The starting design is a 64-residue minibinder with four helices, modelled against a putative L-asparaginase II from Ilumatobacter. Nothing here has been made or assayed, so every structure and binding effect is a prediction.

Target sequence: MTIGLASDSVEVIATVTRNDVDESLHHGLGVVLGADGSVVASIGDIDAPIYPRSSLKPFQAAAMVDAGLDLPGHLLALAASSHSGEARHLDGTVEILQRHGLGVEALRNTPARPYGAEARAAARAAGIAPSSLQQNCSGKHAAMLATCVVNGWSIDDYLALDHPLQVAISSTIEALGATVEHVGIDGCGAPTHVLSLIGTARAIREIAVSGSPVGVAMNEHPLMVGGTGRDVSEWIAAVPGLVAKDGAQGVMVLALPDGRAAALKIADGSDEVRRAVTVQALRHLGVDVDGEHAAVRDRVAVRVLGHGEPVGSVVPRSWS

Starting binder: SELREALESLENMKPGGKAKARSAIISAIESGEISEDQLDGEVYLLDDMNSEQLADIIKDLLEK

A model of the two together, with the target as the first chain:
Amino acid sequence: MTIGLASDSVEVIATVTRNDVDESLHHGLGVVLGADGSVVASIGDIDAPIYPRSSLKPFQAAAMVDAGLDLPGHLLALAASSHSGEARHLDGTVEILQRHGLGVEALRNTPARPYGAEARAAARAAGIAPSSLQQNCSGKHAAMLATCVVNGWSIDDYLALDHPLQVAISSTIEALGATVEHVGIDGCGAPTHVLSLIGTARAIREIAVSGSPVGVAMNEHPLMVGGTGRDVSEWIAAVPGLVAKDGAQGVMVLALPDGRAAALKIADGSDEVRRAVTVQALRHLGVDVDGEHAAVRDRVAVRVLGHGEPVGSVVPRSWS
Amino acid sequence: SELREALESLENMKPGGKAKARSAIISAIESGEISEDQLDGEVYLLDDMNSEQLADIIKDLLEK
Repeated sequence: MTIGLASDSVEVIATVTRNDVDESLHHGLGVVLGADGSVVASIGDIDAPIYPRSSLKPFQAAAMVDAGLDLPGHLLALAASSHSGEARHLDGTVEILQRHGLGVEALRNTPARPYGAEARAAARAAGIAPSSLQQNCSGKHAAMLATCVVNGWSIDDYLALDHPLQVAISSTIEALGATVEHVGIDGCGAPTHVLSLIGTARAIREIAVSGSPVGVAMNEHPLMVGGTGRDVSEWIAAVPGLVAKDGAQGVMVLALPDGRAAALKIADGSDEVRRAVTVQALRHLGVDVDGEHAAVRDRVAVRVLGHGEPVGSVVPRSWS
Repeated sequence: SELREALESLENMKPGGKAKARSAIISAIESGEISEDQLDGEVYLLDDMNSEQLADIIKDLLEK
């Protein structure tokens, strides 16, 4: 039996319209948990295993805090970030390393230019080569190295699956209420866990409900979690108490301190469709995206263009 | 071209557009149409890139 999404695990979760005609169908899955943790809305097979990708970073950061990592809030938020590579992110990553006697040469994540469009364009114009520091996971990797220093663990192989750090991460994910069904390797070289969609929702719920320092830090420092103009940062800033994290391949997790939570996965990994479906998940969570937060909704909206002019949109489906 | 078709699929949010974009870039490298050096080592991150990053890469490649 192959682990992963099957065609019968997903439902149509959004459509792309052009001049009032449905042009494309996107499939996916989503789940919303009520304050008591019960399922109150869903679409697709919520037990289907997925790679949550970098939406796991709050759980990884929680494991690091439990292992003795002690960072001020803005740096702890950066440890859980897929940052845009702005100066605040690079400076913060260097500070995490320097606090623990390390330099950027200790980073083992895959080098890249900045994730954020503006920072990436500036780096290219300045002739700056890709680096581990600029790559959107560098805050996580700096925090992983810091955790190793605090515990006297090897910094040469901190990404190895049997390294005490990675064992602690797997254990924390299970303690947060998700079952680790498989472990792969992500693009930055780190172990990346397969969880059910509902397990992913339960884990982010626990980060928010428990008052975890990670959840508090992410809520207090939205620009460290993502960056300028990122929908994840906009929503954290707008919605009181919100903890949110996006993941590659169309993943988003959302949680509120009262126990409401959501997780979603776009089957083909579309980031644009994920942004639109996030708005629908927020509606199911009871966030007033069409009134109080309409300006944020419009700022992060996905436009379908014809000859440079808006002619359509990405329309998310309601969940049952 | 394969790159141009992939860019169109990506920009119009067609299902599978990201996978098509990655495939088109890799095919162009394997055929010698472009060199891996033109991506400055970022070929190893194509799976993690968002649509904007992939589109930027393809646009740059089509300009050269």

In the loop after the binder's first helix, Met13 rests against the target's Glu272, Val302, Val304 and Val314. The third and fourth helices lie along an arginine-rich surface, where binder Asp40, Asp48, Asp56 and Asp60 form salt bridges with target Arg113, Arg53, Arg120 and Arg124, respectively. Each round makes replacements in the binder and compares the result with the incumbent, the best design so far.

Round 1. What does Gly17 to Ala do in the second helix?

Prediction: The variant scores above the starting design and becomes the incumbent. Glycine has no lasting contact, and alanine only grazes target Asp268. Alanine favors helices more than glycine does, so the gain may come from a steadier binder.

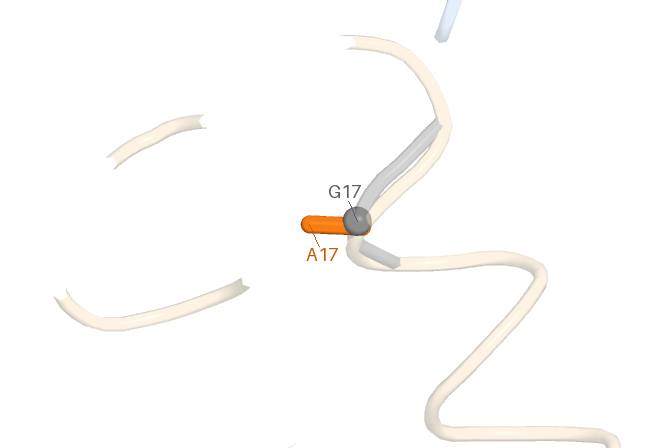
Gly17 to Ala, with no target residue near enough to draw; close-ups show old side chains in gray, new ones in orange and target residues in blue. Only one of the repeated predictions is pictured each time, with dashes for its possible hydrogen bonds; only those that persist from model to model count as bonds in the text.

Round 2. How do Met13 to Gly, Lys14 to Asp and Ser27 to Gln fare together?

Prediction: They come out far behind. Glycine gives up methionine's packing against the target's valines and the backbone hydrogen bond to its His26, while neither Asp14 nor Gln27 engages the target. The binder shifts, and its Asn12, Pro15 and Gly16 lose contacts too. Losing a hydrophobic anchor is a plausible cause, though no replacement is isolated.

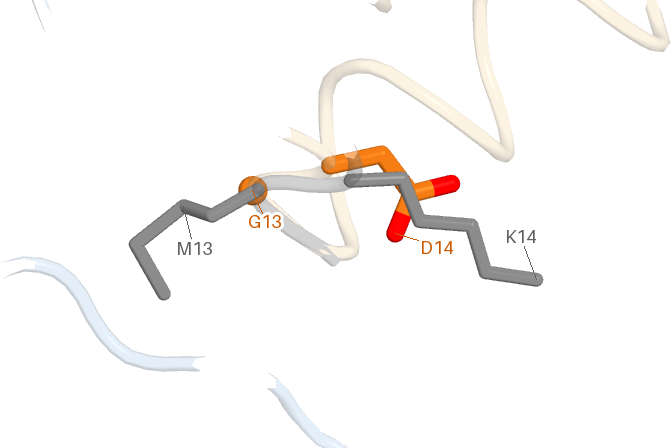
Met13 to Gly and Lys14 to Asp, with no target residue near enough to draw.

Round 3. What follows from Asp47 to Phe, Asp48 to Thr and Ser51 to Tyr, where the third helix leads into the fourth?

Prediction: The effect is strongly negative, and the model cannot place the binder reliably. In the incumbent, Asp47's backbone bonds to target Gln249, Asp48 pairs with target Arg53, and Ser51 hydrogen-bonds to target Asp271 and Glu272. Removing acids and adding aromatic bulk probably suits this polar patch poorly.

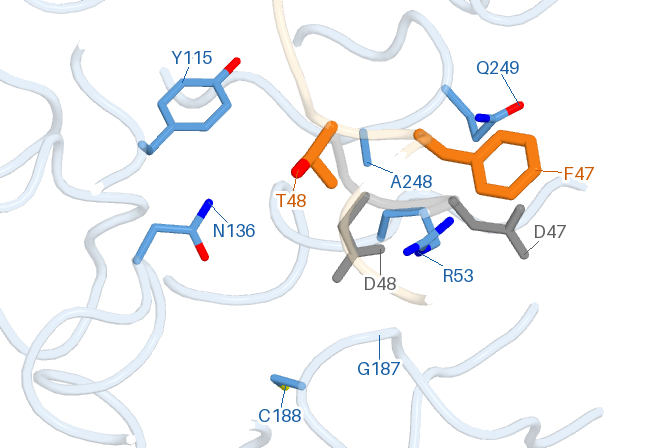
Asp47 to Phe and Asp48 to Thr, near target Arg53, Tyr115 and Gln249.

Round 4. What about Lys18 to Thr, Asp48 to Trp and Ser51 to Arg?

Prediction: This variant is much less likely to bind, by the model. Tryptophan packs widely, reaching target Ser54, Tyr115 and Ala248, and Arg51 lies against target Glu272. However, the salt bridges from binder positions 18 and 48 to target Asp271 and Arg53 vanish, and the binder moves. The added packing apparently cannot offset the combined disruption.

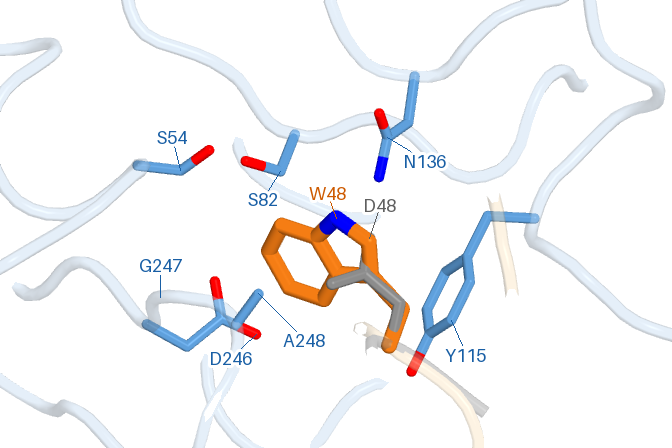
Asp48 to Trp, among target Ser54, Ser82, Tyr115 and Ala248.

Round 5. How does Gly41 to Pro play out at the start of the third helix?

Prediction: It comes out ahead and is carried forward. Where glycine makes no sustained contact, proline nestles against target Pro111 and Pro130. Its ring offers nonpolar surface and fits well in a helix's first turn, either of which could help here.

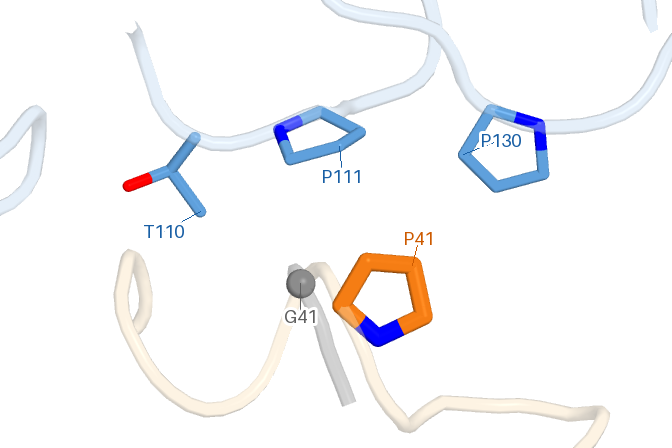
Gly41 to Pro, beside target Thr110, Pro111 and Pro130.

Round 6. What is the effect of Lys14 to Arg in the first loop?

Prediction: It is negative. In this incumbent, lysine forms a salt bridge with target Glu23, whereas arginine merely brushes target Ser24, His26 and Asp268. Keeping a charge does not guarantee keeping its partner, although that loss need not be the cause.

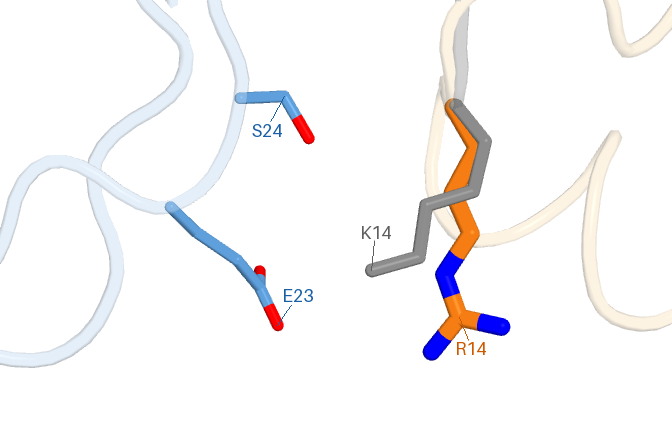
Lys14 to Arg, near target Glu23 and Ser24.

Round 7. What happens with Glu11 to Lys in the first helix?

Prediction: The variant scores level with the incumbent, which stays. Neither side chain holds on to the target, which probably explains why the charge can be reversed. Binder Asn50 stops packing against target Asp271, at no evident cost.

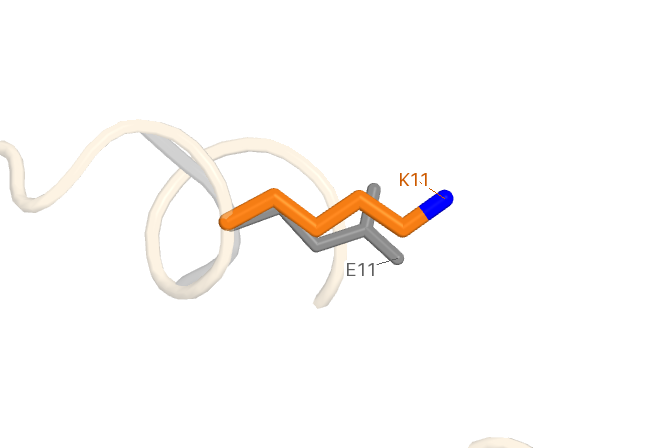
Glu11 to Lys, with no target residue near enough to draw.

Round 8. And Arg22 to Glu, in the second helix?

Prediction: It scores below the incumbent. Arginine has no regular target partner, and glutamate only skims target Gln249. Elsewhere, binder Asp47 gains a salt bridge to target Arg53, but binder Lys18 loses its bridge to target Asp271 and its hydrogen bond to Gly269. The penalty may therefore be indirect.

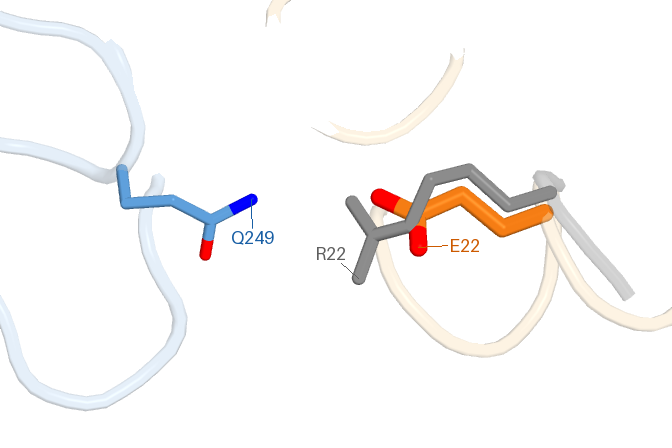
Arg22 to Glu, near target Gln249.

Round 9. Where does Asp56 to Val, in the fourth helix, leave the design?

Prediction: It falls far behind. Aspartate pairs with target Arg120, while valine finds no partner. Binder Glu42 picks up a bridge to that arginine without rescuing the design. This suggests that position 56 needs its negative charge, though valine's poor fit in helices may contribute.

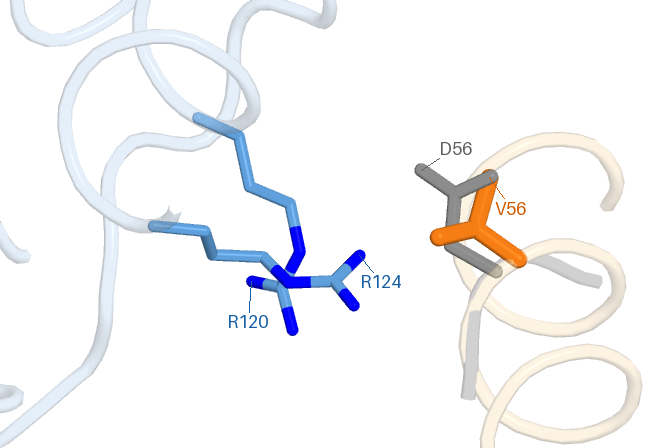
Asp56 to Val, facing target Arg120 and Arg124.

Round 10. What do Glu11 to Lys, Met13 to Ile and Arg22 to Glu do in combination?

Prediction: The effect is positive, and all three enter the new incumbent. Isoleucine keeps methionine's packing on target Val16 and Glu272 and the backbone bond to His26, but no longer reaches Val302, Val304 or Val314. Binder Asp47 and Lys18 change partners as in round 8. Since Lys11 alone is neutral and Glu22 alone unfavorable, it is tempting to credit Ile13. It is never tried alone, however, and the contacts do not explain the gain.

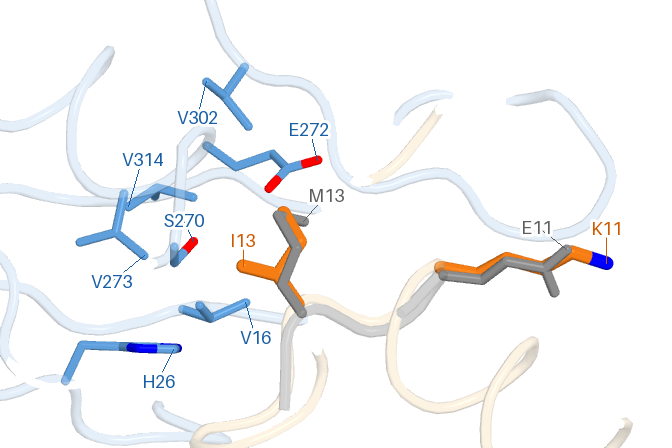
Met13 to Ile and Glu11 to Lys, with target Val16, His26, Glu272 and Val302.

Round 11. How does the binder's Gln53 to Arg fare in the fourth helix?

Prediction: The binder becomes less likely to bind, by the model. Glutamine lies against target Tyr115 and Arg120. Arginine loses the tyrosine contact and brings its positive charge close to that of Arg120, so repulsion is a reasonable inference.

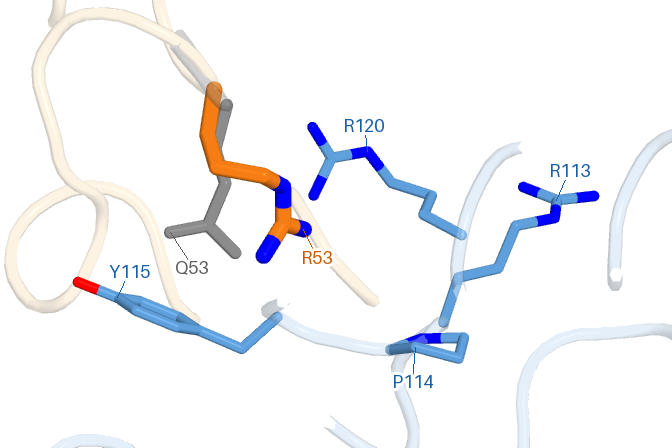
Binder Gln53 to Arg, beside target Tyr115 and Arg120.

Round 12. What does Gln53 to Leu do at the same position?

Prediction: It scores far below the incumbent, with no dependable binding arrangement. Leucine is close to glutamine in size but lacks its amide. Avoiding positive charge is evidently not enough: the spot beside target Tyr115 and Arg120 seems to prefer a neutral, polar side chain.

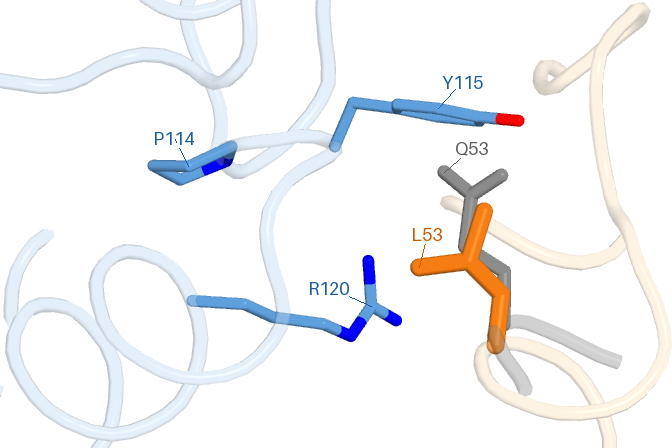
Binder Gln53 to Leu, beside target Pro114, Tyr115 and Arg120.

Round 13. What comes of Pro41 to Gly, restoring the original residue?

Prediction: The two finish about even, and proline stays. Its packing against target Pro111 and Pro130 disappears, but binder Asp40 now rests on Pro130, perhaps compensating. The advantage from round 5 seems to depend on the surrounding sequence.

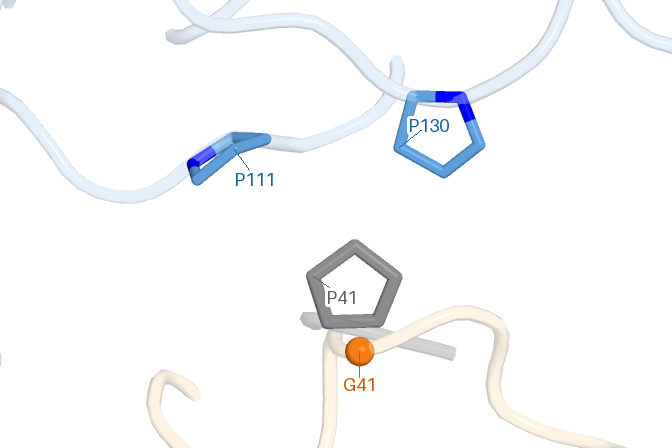
Pro41 to Gly, near target Pro111 and Pro130.

Round 14. How does Lys14 to Glu compare with the incumbent?

Prediction: The effect is neutral, and lysine remains. The salt bridge to target Glu23 goes, leaving glutamate in faint contact with target His26 and Asp268. The bridge therefore looks dispensable in this design.

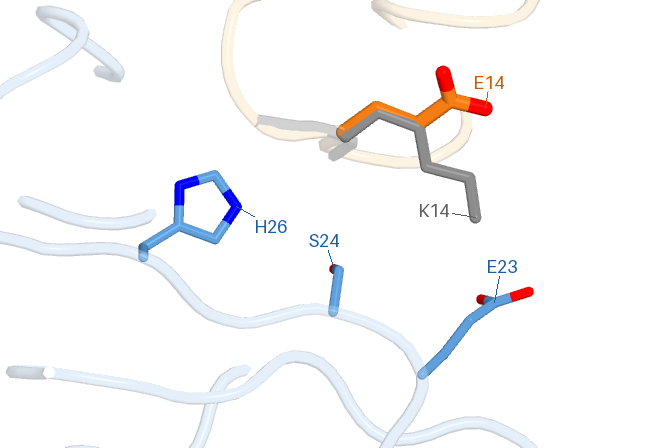
Lys14 to Glu, near target Glu23, Ser24 and His26.

Round 15. What results from Tyr44 to Met, Asp47 to Ala and Asp48 to Leu in the third helix?

Prediction: The effect is heavily negative, and the binder's placement becomes uncertain. Tyr44 has only marginal contact with target Thr110 and Gly187, whereas both aspartates pair with target Arg53. Stripping away that acidic pair is the likeliest explanation, although the replacements cannot be separated.

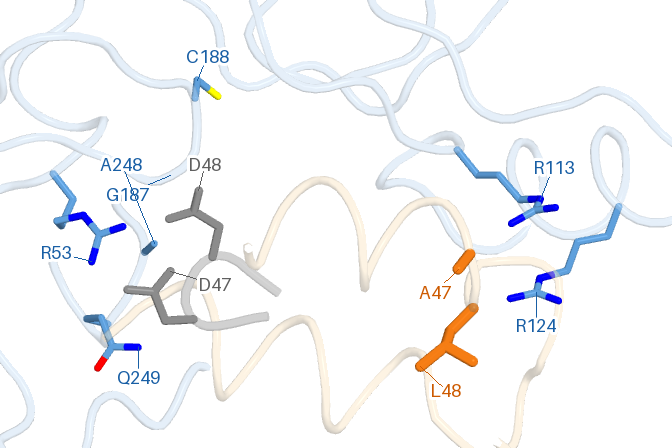
Asp48 to Leu and Asp47 to Ala, overlaid on the incumbent's pose near target Arg53, Gly187 and Gln249.

Round 16. What about Lys14 to Gln?

Prediction: It ties with the incumbent and is not adopted. Glutamine also forgoes the bridge to target Glu23, lightly touching target Ser24, His26 and Asp268. Since both glutamine and glutamate are tolerated, the lost bridge is a weak explanation for arginine's setback in round 6.

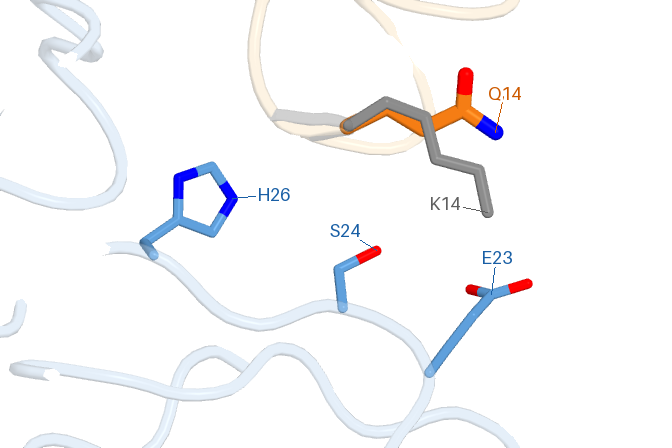
Lys14 to Gln, near target Glu23, Ser24 and His26.

Round 17. What does the binder's Lys18 to Arg do in the second helix?

Prediction: It is about as likely to bind, by the model, so the incumbent stands. Both long, basic side chains simply lie against target Gly269, which may be why they are interchangeable.

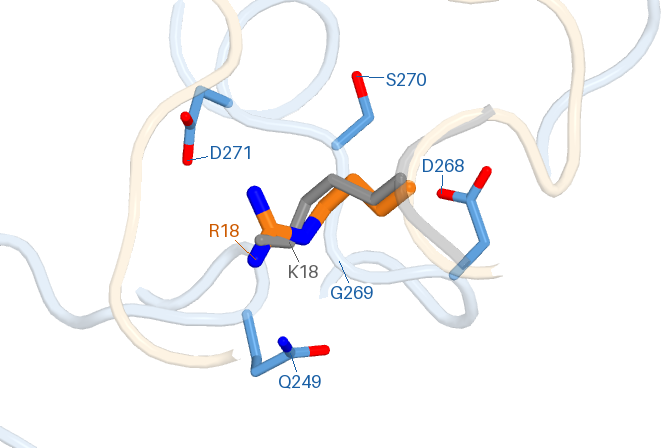
Binder Lys18 to Arg, near target Asp268, Gly269 and Asp271.

The best design overall is the one from round 10, carrying Glu11 to Lys, Met13 to Ile, Gly17 to Ala, Arg22 to Glu and Gly41 to Pro. It comes out far ahead of the start in the prediction, with a confidently modelled interface.

Final binder: SELREALESLKNIKPGAKAKAESAIISAIESGEISEDQLDPEVYLLDDMNSEQLADIIKDLLEK

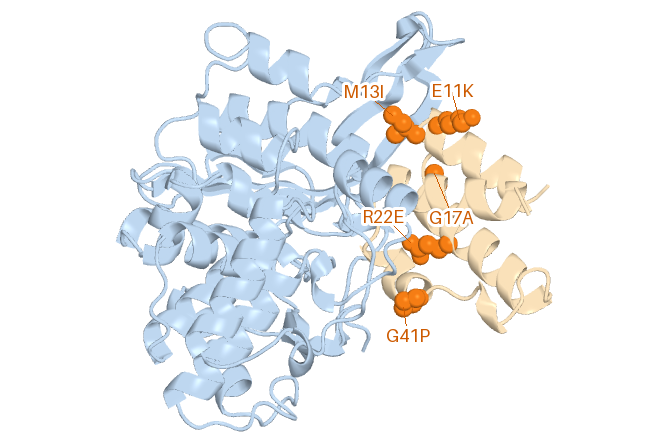
The final complex, with the target in pale blue, the binder in pale orange and side chains that differ from the start as orange spheres.

Against this target, the predictions favor acids facing its arginines. The clearest case is binder Asp56 opposite target Arg120. Binder Asp47 and Asp48 opposite target Arg53 also appear important, though they are only changed in groups. Binder Asp40, Glu42 and Asp60 extend the pattern to target Arg113 and Arg124 but are never varied.

The model also prefers neutral, polar glutamine at binder position 53, a hydrophobic residue at 13 against target Val16, and alanine at 17. Proline at 41 helps in one setting and is optional in another, while positions 11 and 14 tolerate charge reversal and 18 accepts lysine or arginine. The predictions argue against arginine at binder position 14, arginine or leucine at 53, and trading the central aspartates for uncharged side chains, even ones that pack extensively.